# Changes to a minibinder against a Streptomyces HalX domain-containing protein

The target was a HalX domain-containing protein from Streptomyces.

Target sequence: MKPGRTLDTGCAPAPSPTDNDHERTDMSEEFFVRYTEVQYGSGRARAVSPRGDLGHWSAFVDTCEEGYDDALPDYFYELRIRDAIERALTDERLRQTEGYAAFRARVEAVDERFRRVASERLPVADPSGLGWWHLVVPGRGGEEFARSLREEFGVTVDVVP

Starting binder sequence: MKEFDISGMDPFLMQILIHFINKANEEIKEKGLPATVTLDLEKGRVILENIEEAFHAMPAKRLLELLERDKQ

Co-folded model of the target and the binder:
Amino acid sequence: MKPGRTLDTGCAPAPSPTDNDHERTDMSEEFFVRYTEVQYGSGRARAVSPRGDLGHWSAFVDTCEEGYDDALPDYFYELRIRDAIERALTDERLRQTEGYAAFRARVEAVDERFRRVASERLPVADPSGLGWWHLVVPGRGGEEFARSLREEFGVTVDVVP
Amino acid sequence: MKEFDISGMDPFLMQILIHFINKANEEIKEKGLPATVTLDLEKGRVILENIEEAFHAMPAKRLLELLERDKQ
Repeated sequence: MKPGRTLDTGCAPAPSPTDNDHERTDMSEEFFVRYTEVQYGSGRARAVSPRGDLGHWSAFVDTCEEGYDDALPDYFYELRIRDAIERALTDERLRQTEGYAAFRARVEAVDERFRRVASERLPVADPSGLGWWHLVVPGRGGEEFARSLREEFGVTVDVVP
Repeated sequence: MKEFDISGMDPFLMQILIHFINKANEEIKEKGLPATVTLDLEKGRVILENIEEAFHAMPAKRLLELLERDKQ
């Protein structure tokens, strides 16, 4: 199954009008616009949004909690969403907007979930300048993920049944 | 001969790429393969020659996977 192809229905699970209005109130128009500007300036597509990116990071962490079971290069590429979020979190203008603190808190909640499962170090030659999420990997995963880490990086993780 | 532009590659993925270049070159040297993997950081290029002789090796396969994904 390729869940990324059911794109627009997946990013908008039938929110109630009340929930949707509350979420928009937490995220100012200024926050949304600046967030998009930051991501566009880094070369990302126009369909970028803070809610979409946070949802992507959360869904990736869900799969890590369940046991990541895709190819190791796909795992490495998934981490780019957290890099994109970091660019926004460190943008001075975005930090000045209404909604920044709430967004940051939501990112931190997902980060804590990832830290709880990311119990193994990934050896890299030069860790300086890399976000912490690059330096760790889940301590358990599917058979291919686990085999690839062991054979290609010398990292042993548990195989999920 | 294949040639790839890596001048805009994400820093983390660059670390992963270098890891696989090094492992591929170790195997090429160890087995005396006629393949060549050249990393030119100044020009931001990776040049692969006769890499088909090493495609049965996992490091060369991973190297190509990363390079092909980065083109997008």

All structures and outcomes here were computed predictions, not laboratory measurements.

## K to E at position 43

The binder's K43 sat in a loop with no lasting target contact. Predicted affinity after the change to E turned out about the same. E43 also stayed clear of the target, which probably explained why reversing the charge mattered so little, although binder D70 gained a hydrogen bond to target Y77. The starting design remained the reference, the best design so far.

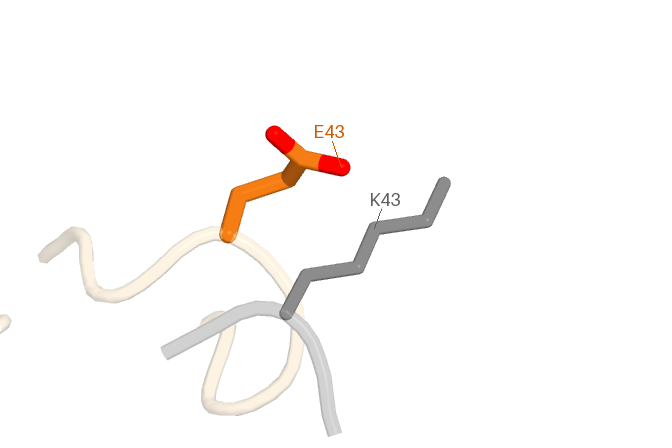
K to E at position 43, with the old side chain gray and the new one orange; target residues, blue in close-ups, were too distant to draw. Dashes in these pictures mark polar contacts in a single prediction; the description keeps to bonds found in a majority of the models.

## L to E at position 13 and G to K at position 32

In the binder, L13 in helix 1 packed against target F76, Y77 and R80, while loop residue G32 had no steady partner. The pair made for a worse predicted binder and was dropped. E13 formed a salt bridge with target R80 but lost the aromatic contacts, and K32 engaged nothing. The salt bridge may have been poor compensation for hydrophobic packing.

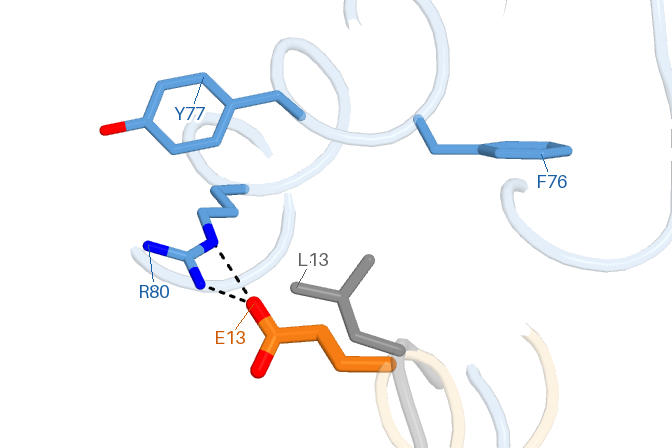
L to E at position 13, with target F76, Y77 and R80.

## F to I at position 12 and E to Q at position 65

Binder F12, in helix 1, nestled among target F76, L79, L122, L130 and H134; E65, in helix 2, only grazed target P73. This mutant sharply reduced predicted binding relative to the reference and was discarded. It could not be placed reliably on the target. Isoleucine, branched near the backbone, may have fitted the pocket badly, but the two changes were not separated.

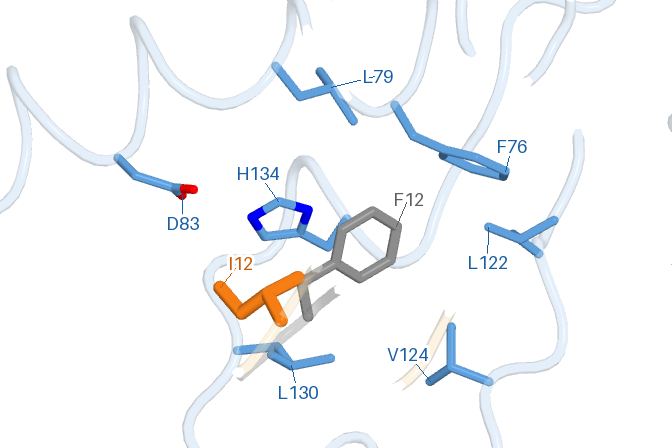
F to I at position 12, with target residues including F76, L79, L130 and H134.

## R to M at position 69

R69, in the binder's helix 2, lay against target D74 and Y77 and formed a salt bridge with D74. The change left the modelled complex about as stable as before, and the reference stood. M69 rested on target P73, D74 and Y77, suggesting that packing could substitute for the charge pair.

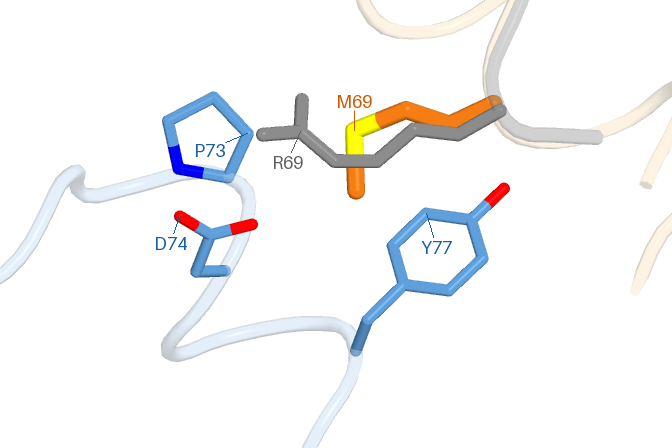
R to M at position 69, with target P73, D74 and Y77.

## F to N at position 20 and R to V at position 69

Binder F20, in helix 1, contacted target E152 and F153, while binder R69 met target D74 and Y77. Together, the changes were a large setback for predicted binding and were not kept. No dependable arrangement emerged. Replacing an aromatic ring with a small polar amide plausibly cost packing, though the short valine could also have contributed.

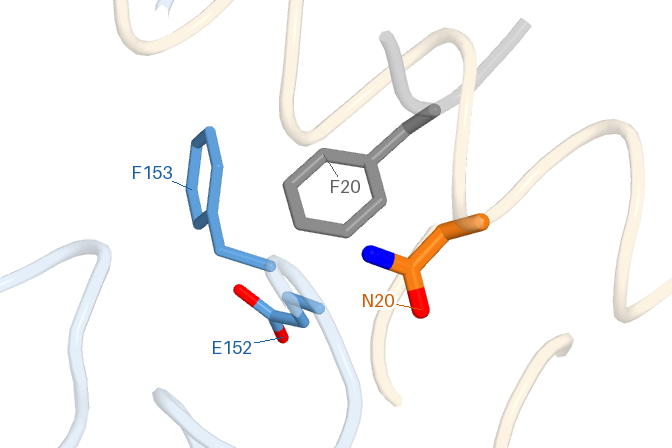
F to N at position 20, with target E152 and F153.

## F to L at position 12

Binder F12 occupied the largely hydrophobic pocket of target F76, L79, L122, L130 and H134. Predicted affinity with leucine turned out higher, and this mutant became the reference.

L12 touched only target L130 and H134, and the binder shifted. Its F20 reached target L72, while its R62 formed a salt bridge with target D74 and its L66 packed there too. Binder L13 lost target Y77, and R62 let go of target S148 and E152. The gain may therefore have come from repositioning, since the pocket itself was less filled.

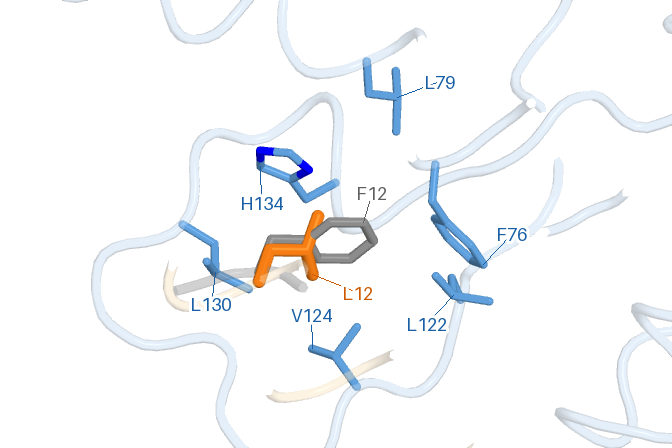
F to L at position 12, with target residues including F76, L122, L130 and H134.

## L to I at position 12 and D to H at position 70

Binder L12 touched target L130 and H134. Binder D70, in helix 2, packed against and hydrogen-bonded to target Y77 and formed a salt bridge with target R80. The changes made for a much worse predicted binder, which was rejected. Its placement was uncertain. Isoleucine's shape was again suspect, but so was losing the negative charge facing R80.

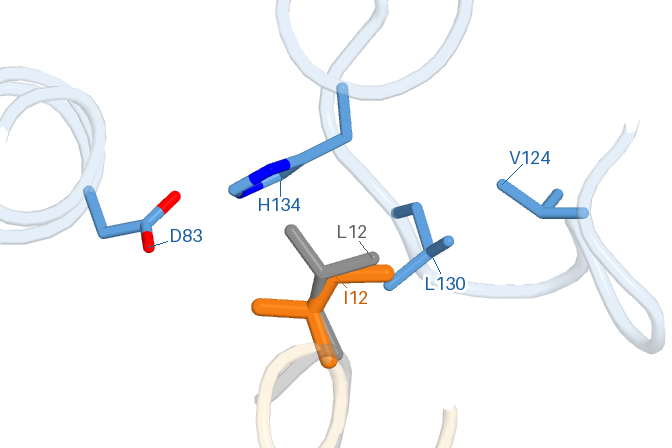
L to I at position 12, with target D83, V124, L130 and H134.

## I to F at position 16 and R to Y at position 62

The binder's I16, in helix 1, met target F76 and F153; its R62, in helix 2, lay on target P73 and paired with D74. This mutant greatly reduced computed binding, leaving the reference in place. No trustworthy complex was obtained. Crowding by the larger ring at 16 or loss of the salt bridge at 62 could have been responsible.

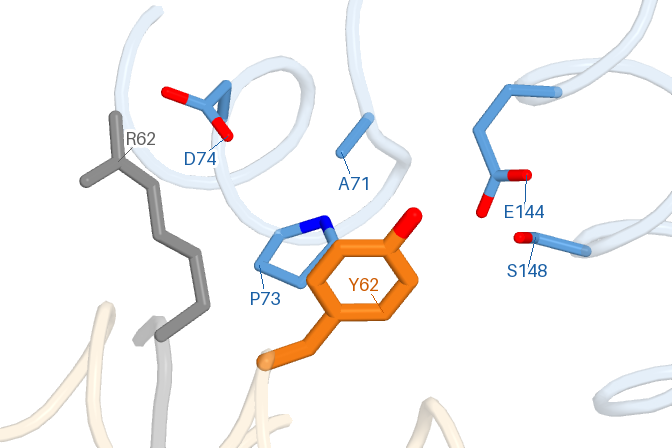
R to Y at position 62, overlaid on the reference pose, with target residues including P73, D74 and S148.

## K to R at position 23

K23, in the binder's helix 1, hydrogen-bonded to the backbone of target E151 and leaned on E152. The change was predicted to destabilize the complex severely and was dropped. The mutant had no reliable placement, so contacts offered no explanation. Since arginine kept the positive charge, lysine's slimmer tip may have mattered.

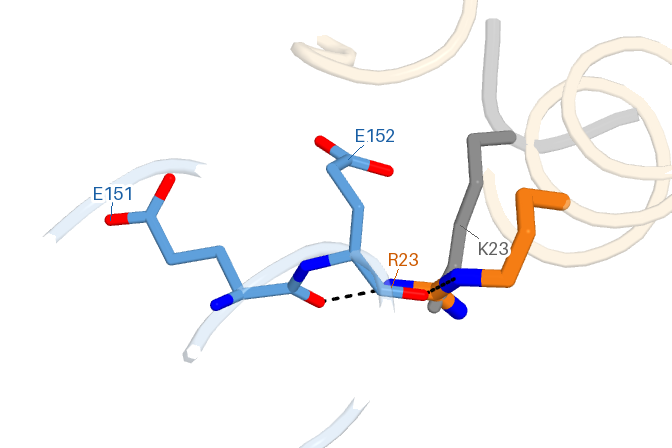
K to R at position 23, with target E151 and E152.

## L to E at position 13 and K to V at position 23

Binder L13 packed against target F76 and R80, and binder K23 engaged target E151 and E152. These changes were a major setback for predicted binding and were not retained. The binding geometry was unresolved. Glutamate probably disturbed hydrophobic packing, and valine's side chain could not supply lysine's hydrogen bond, but their separate costs were unknown.

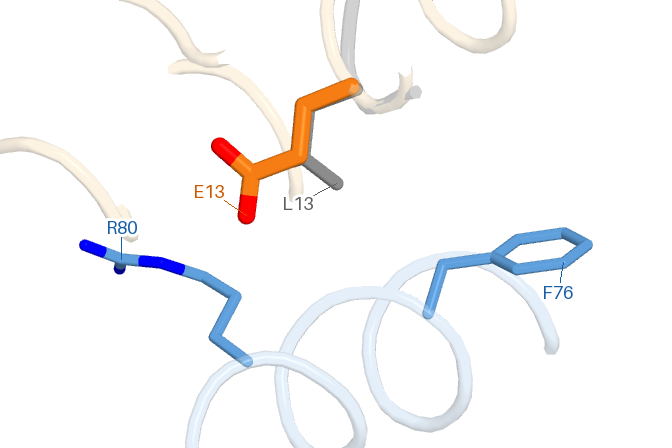
L to E at position 13, overlaid on the reference pose, with target F76 and R80.

## K to W at position 23

Binder K23 lay along target E152 and reached the backbone of E151. Computed affinity with tryptophan turned out far lower, so lysine stayed. W23 still touched E152 but lacked the hydrogen bond. Taken with the arginine result, this suggested a need for a slender, flexible hydrogen-bond donor.

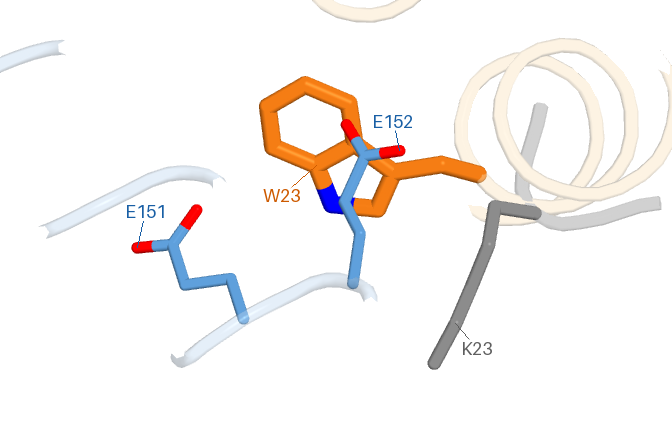
K to W at position 23, with target E151 and E152.

## L to Y at position 66

L66, in the binder's helix 2, rested on target D74 and Y77. Tyrosine made for a worse predicted binder and was not adopted. Y66 kept both contacts and added a hydrogen bond to D74, but binder L67 lost target Y77 and binder F20 lost target L72. The larger ring may have disturbed nearby packing by more than its new bond repaid.

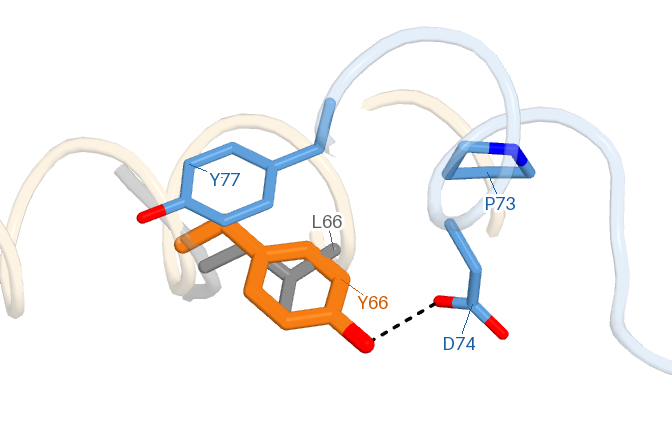
L to Y at position 66, with target P73, D74 and Y77.

## Q to S at position 15 and P to R at position 59

Binder Q15, in helix 1, hydrogen-bonded to the target's loop backbone at A125 and D126. Binder P59, in helix 2, touched target P73 and E152. Relative to the reference, this mutant reduced predicted binding and was set aside.

R59 packed against target P73, S148 and E152 and formed salt bridges with E144, E151 and E152. S15, however, lost hold of the loop, and binder F20 lost target L72. Serine was probably too short, and exposed salt bridges often yield little because water competes for the charges. Neither change was tested alone.

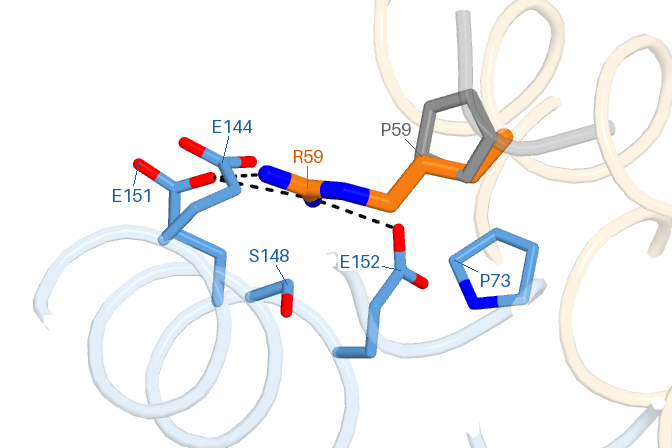
P to R at position 59, with target P73, E144, S148, E151 and E152.

## P to N at position 59

Binder P59 sat against target P73 and E152 without hydrogen-bonding to either. Asparagine stabilized the modelled complex, and this mutant became the reference. N59 kept the P73 contact and hydrogen-bonded to target S148 and E152. Binder F55 gained packing against target R147 and S148, although binder F20 lost target L72. A compact amide apparently suited this polar patch, and removing proline may also have relaxed helix 2.

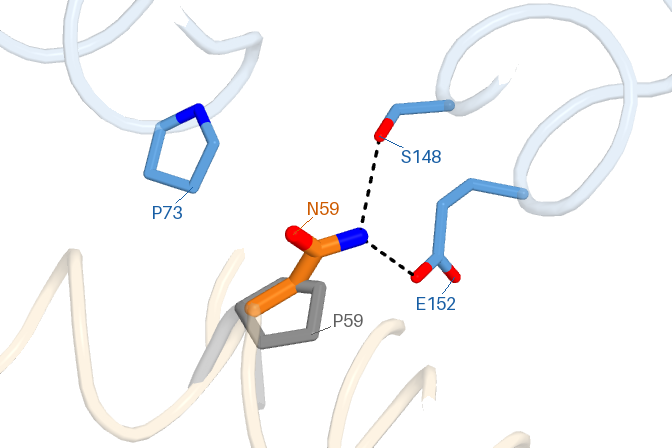
P to N at position 59, with target P73, S148 and E152.

## F to W at position 20

Binder F20 now touched target F76 and E152. Tryptophan was a large setback for predicted binding and was rejected. W20 contacted target L72, P73, F76 and E152 and hydrogen-bonded to E152. Meanwhile, binder F55 and H56 lost target E151, and H56 lost its own bond to E152. The bulkier ring seemed to gain contacts at the expense of helix 2.

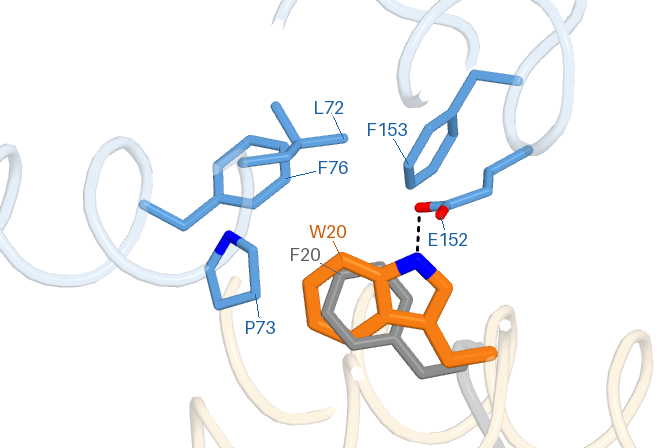
F to W at position 20, with target L72, P73, F76, E152 and F153.

## F to A at position 20

The ring of binder F20 spanned target F76 and E152. Predicted affinity with alanine turned out far lower, and phenylalanine stayed. No convincing placement was found. A methyl group probably left a gap; with tryptophan also disfavored, the site appeared to need something near phenylalanine's size.

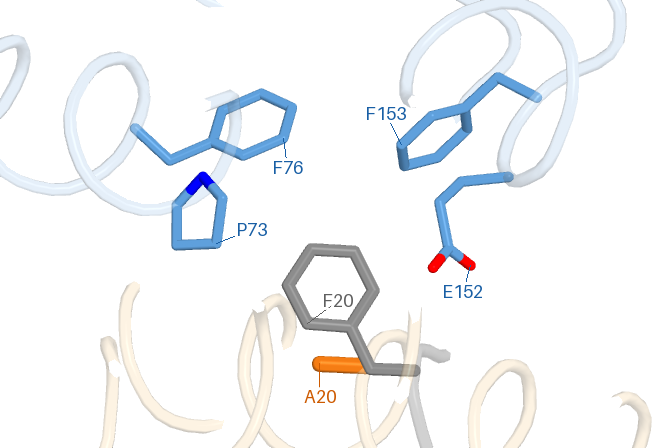
F to A at position 20, overlaid on the reference pose, with target P73, F76, E152 and F153.

## L to F at position 12 and G to K at position 32

Binder L12 contacted target L130 and H134, while binder G32 had no regular contact from its loop. Together, the changes made for a better predicted binder, which became the reference.

F12 again reached target F76, L79 and L122 as well, and K32 stayed off the target. Fuller pocket packing was the likelier cause, though an indirect effect of K32 could not be excluded. Leucine had outranked phenylalanine before binder N59 was present, so the preference at 12 may have depended on the rest of the interface.

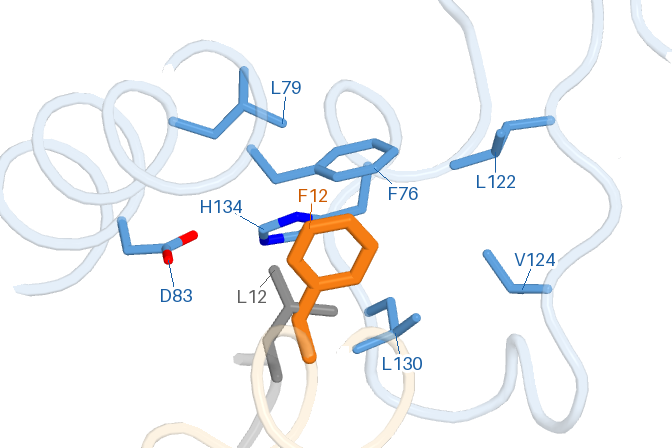
L to F at position 12, with target residues including F76, L79, L122, L130 and H134.

## L to R at position 63

L63, in the binder's helix 2, only brushed target P73 and Y77. Arginine sharply reduced predicted binding relative to the reference and was discarded. The mutant could not be positioned with confidence, and such light contacts hardly explained the loss. A long, charged side chain may have disrupted the binder's own packing.

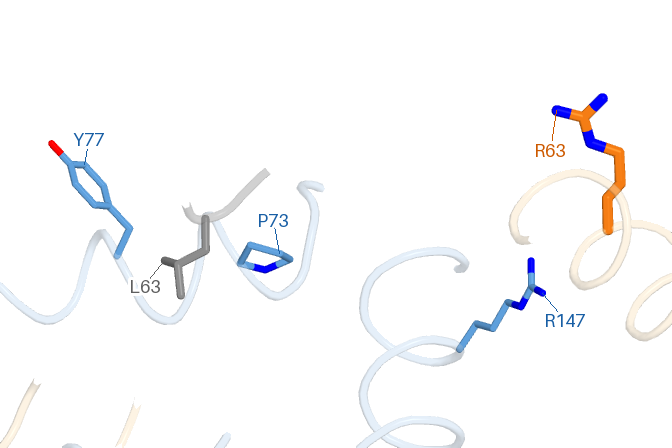
L to R at position 63, overlaid on the reference pose, with target P73, Y77 and R147.

## H to K at position 56

H56, in the binder's helix 2, lay against target E151 and E152 and hydrogen-bonded to E152. Lysine strongly destabilized the modelled complex and was not kept. K56 found no stable partner, and binder F55 lost target S148 and E151, although binder F20 gained target F153. Histidine's shape and bonding geometry seemed to matter more than a positive charge near these glutamates.

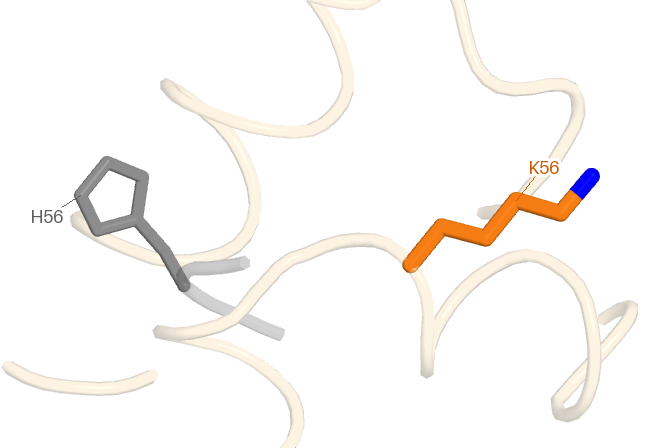
H to K at position 56, with the old binder overlaid on the new pose and no target residue near enough to draw.

## The best design and what the predictions favored

The best design was the mutant made by L to F at position 12 and G to K at position 32. With F12 restored, it differed from the start only by G to K at position 32 and P to N at position 59. It was predicted to bind far better than the start, with a confidently modelled interface.

Final binder sequence: MKEFDISGMDPFLMQILIHFINKANEEIKEKKLPATVTLDLEKGRVILENIEEAFHAMNAKRLLELLERDKQ

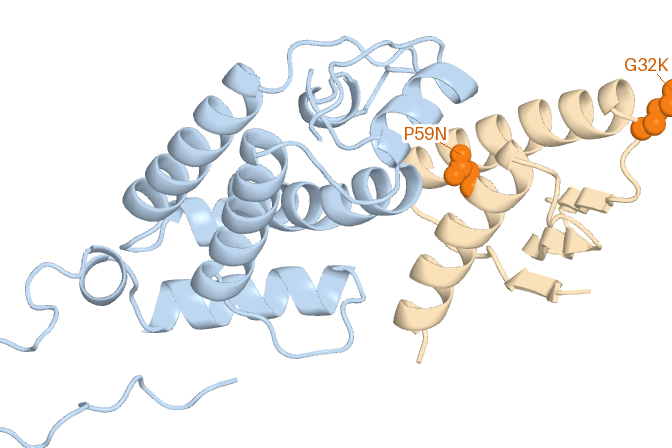
The whole final complex, with the target pale blue, the binder pale orange and side chains that differ from the start as orange spheres.

On the binder's helix 1, the predictions favored a hydrophobic face around target F76. Binder F12 filled the pocket extending to target L130 and H134, with leucine a context-dependent alternative. Aliphatic L13 and I16 and a phenylalanine-sized ring at 20 completed that face. Alongside it, binder Q15 hydrogen-bonded to the target backbone at A125 and D126, binder H19 did so at E152, and slender K23 lay against that same glutamate.

On helix 2, they favored compact hydrogen-bonding side chains, H56 and N59, facing target E152, with the binder's aromatic F55 against target R147, S148 and E151. Binder L66 and L67 packed against target Y77, while binder R62 and D70 complemented the charges of target D74 and R80, respectively. Binder positions 43 and 69 tolerated glutamate and methionine, respectively.

The predictions argued against alanine or tryptophan at binder position 20, arginine or tryptophan at 23, lysine at 56, arginine at 63 and tyrosine at 66. Isoleucine at 12 and glutamate at 13 also fared poorly, though they were only tested in pairs. Overall, they favored side chains that fitted their sites and kept both helices engaged over added bulk or charge.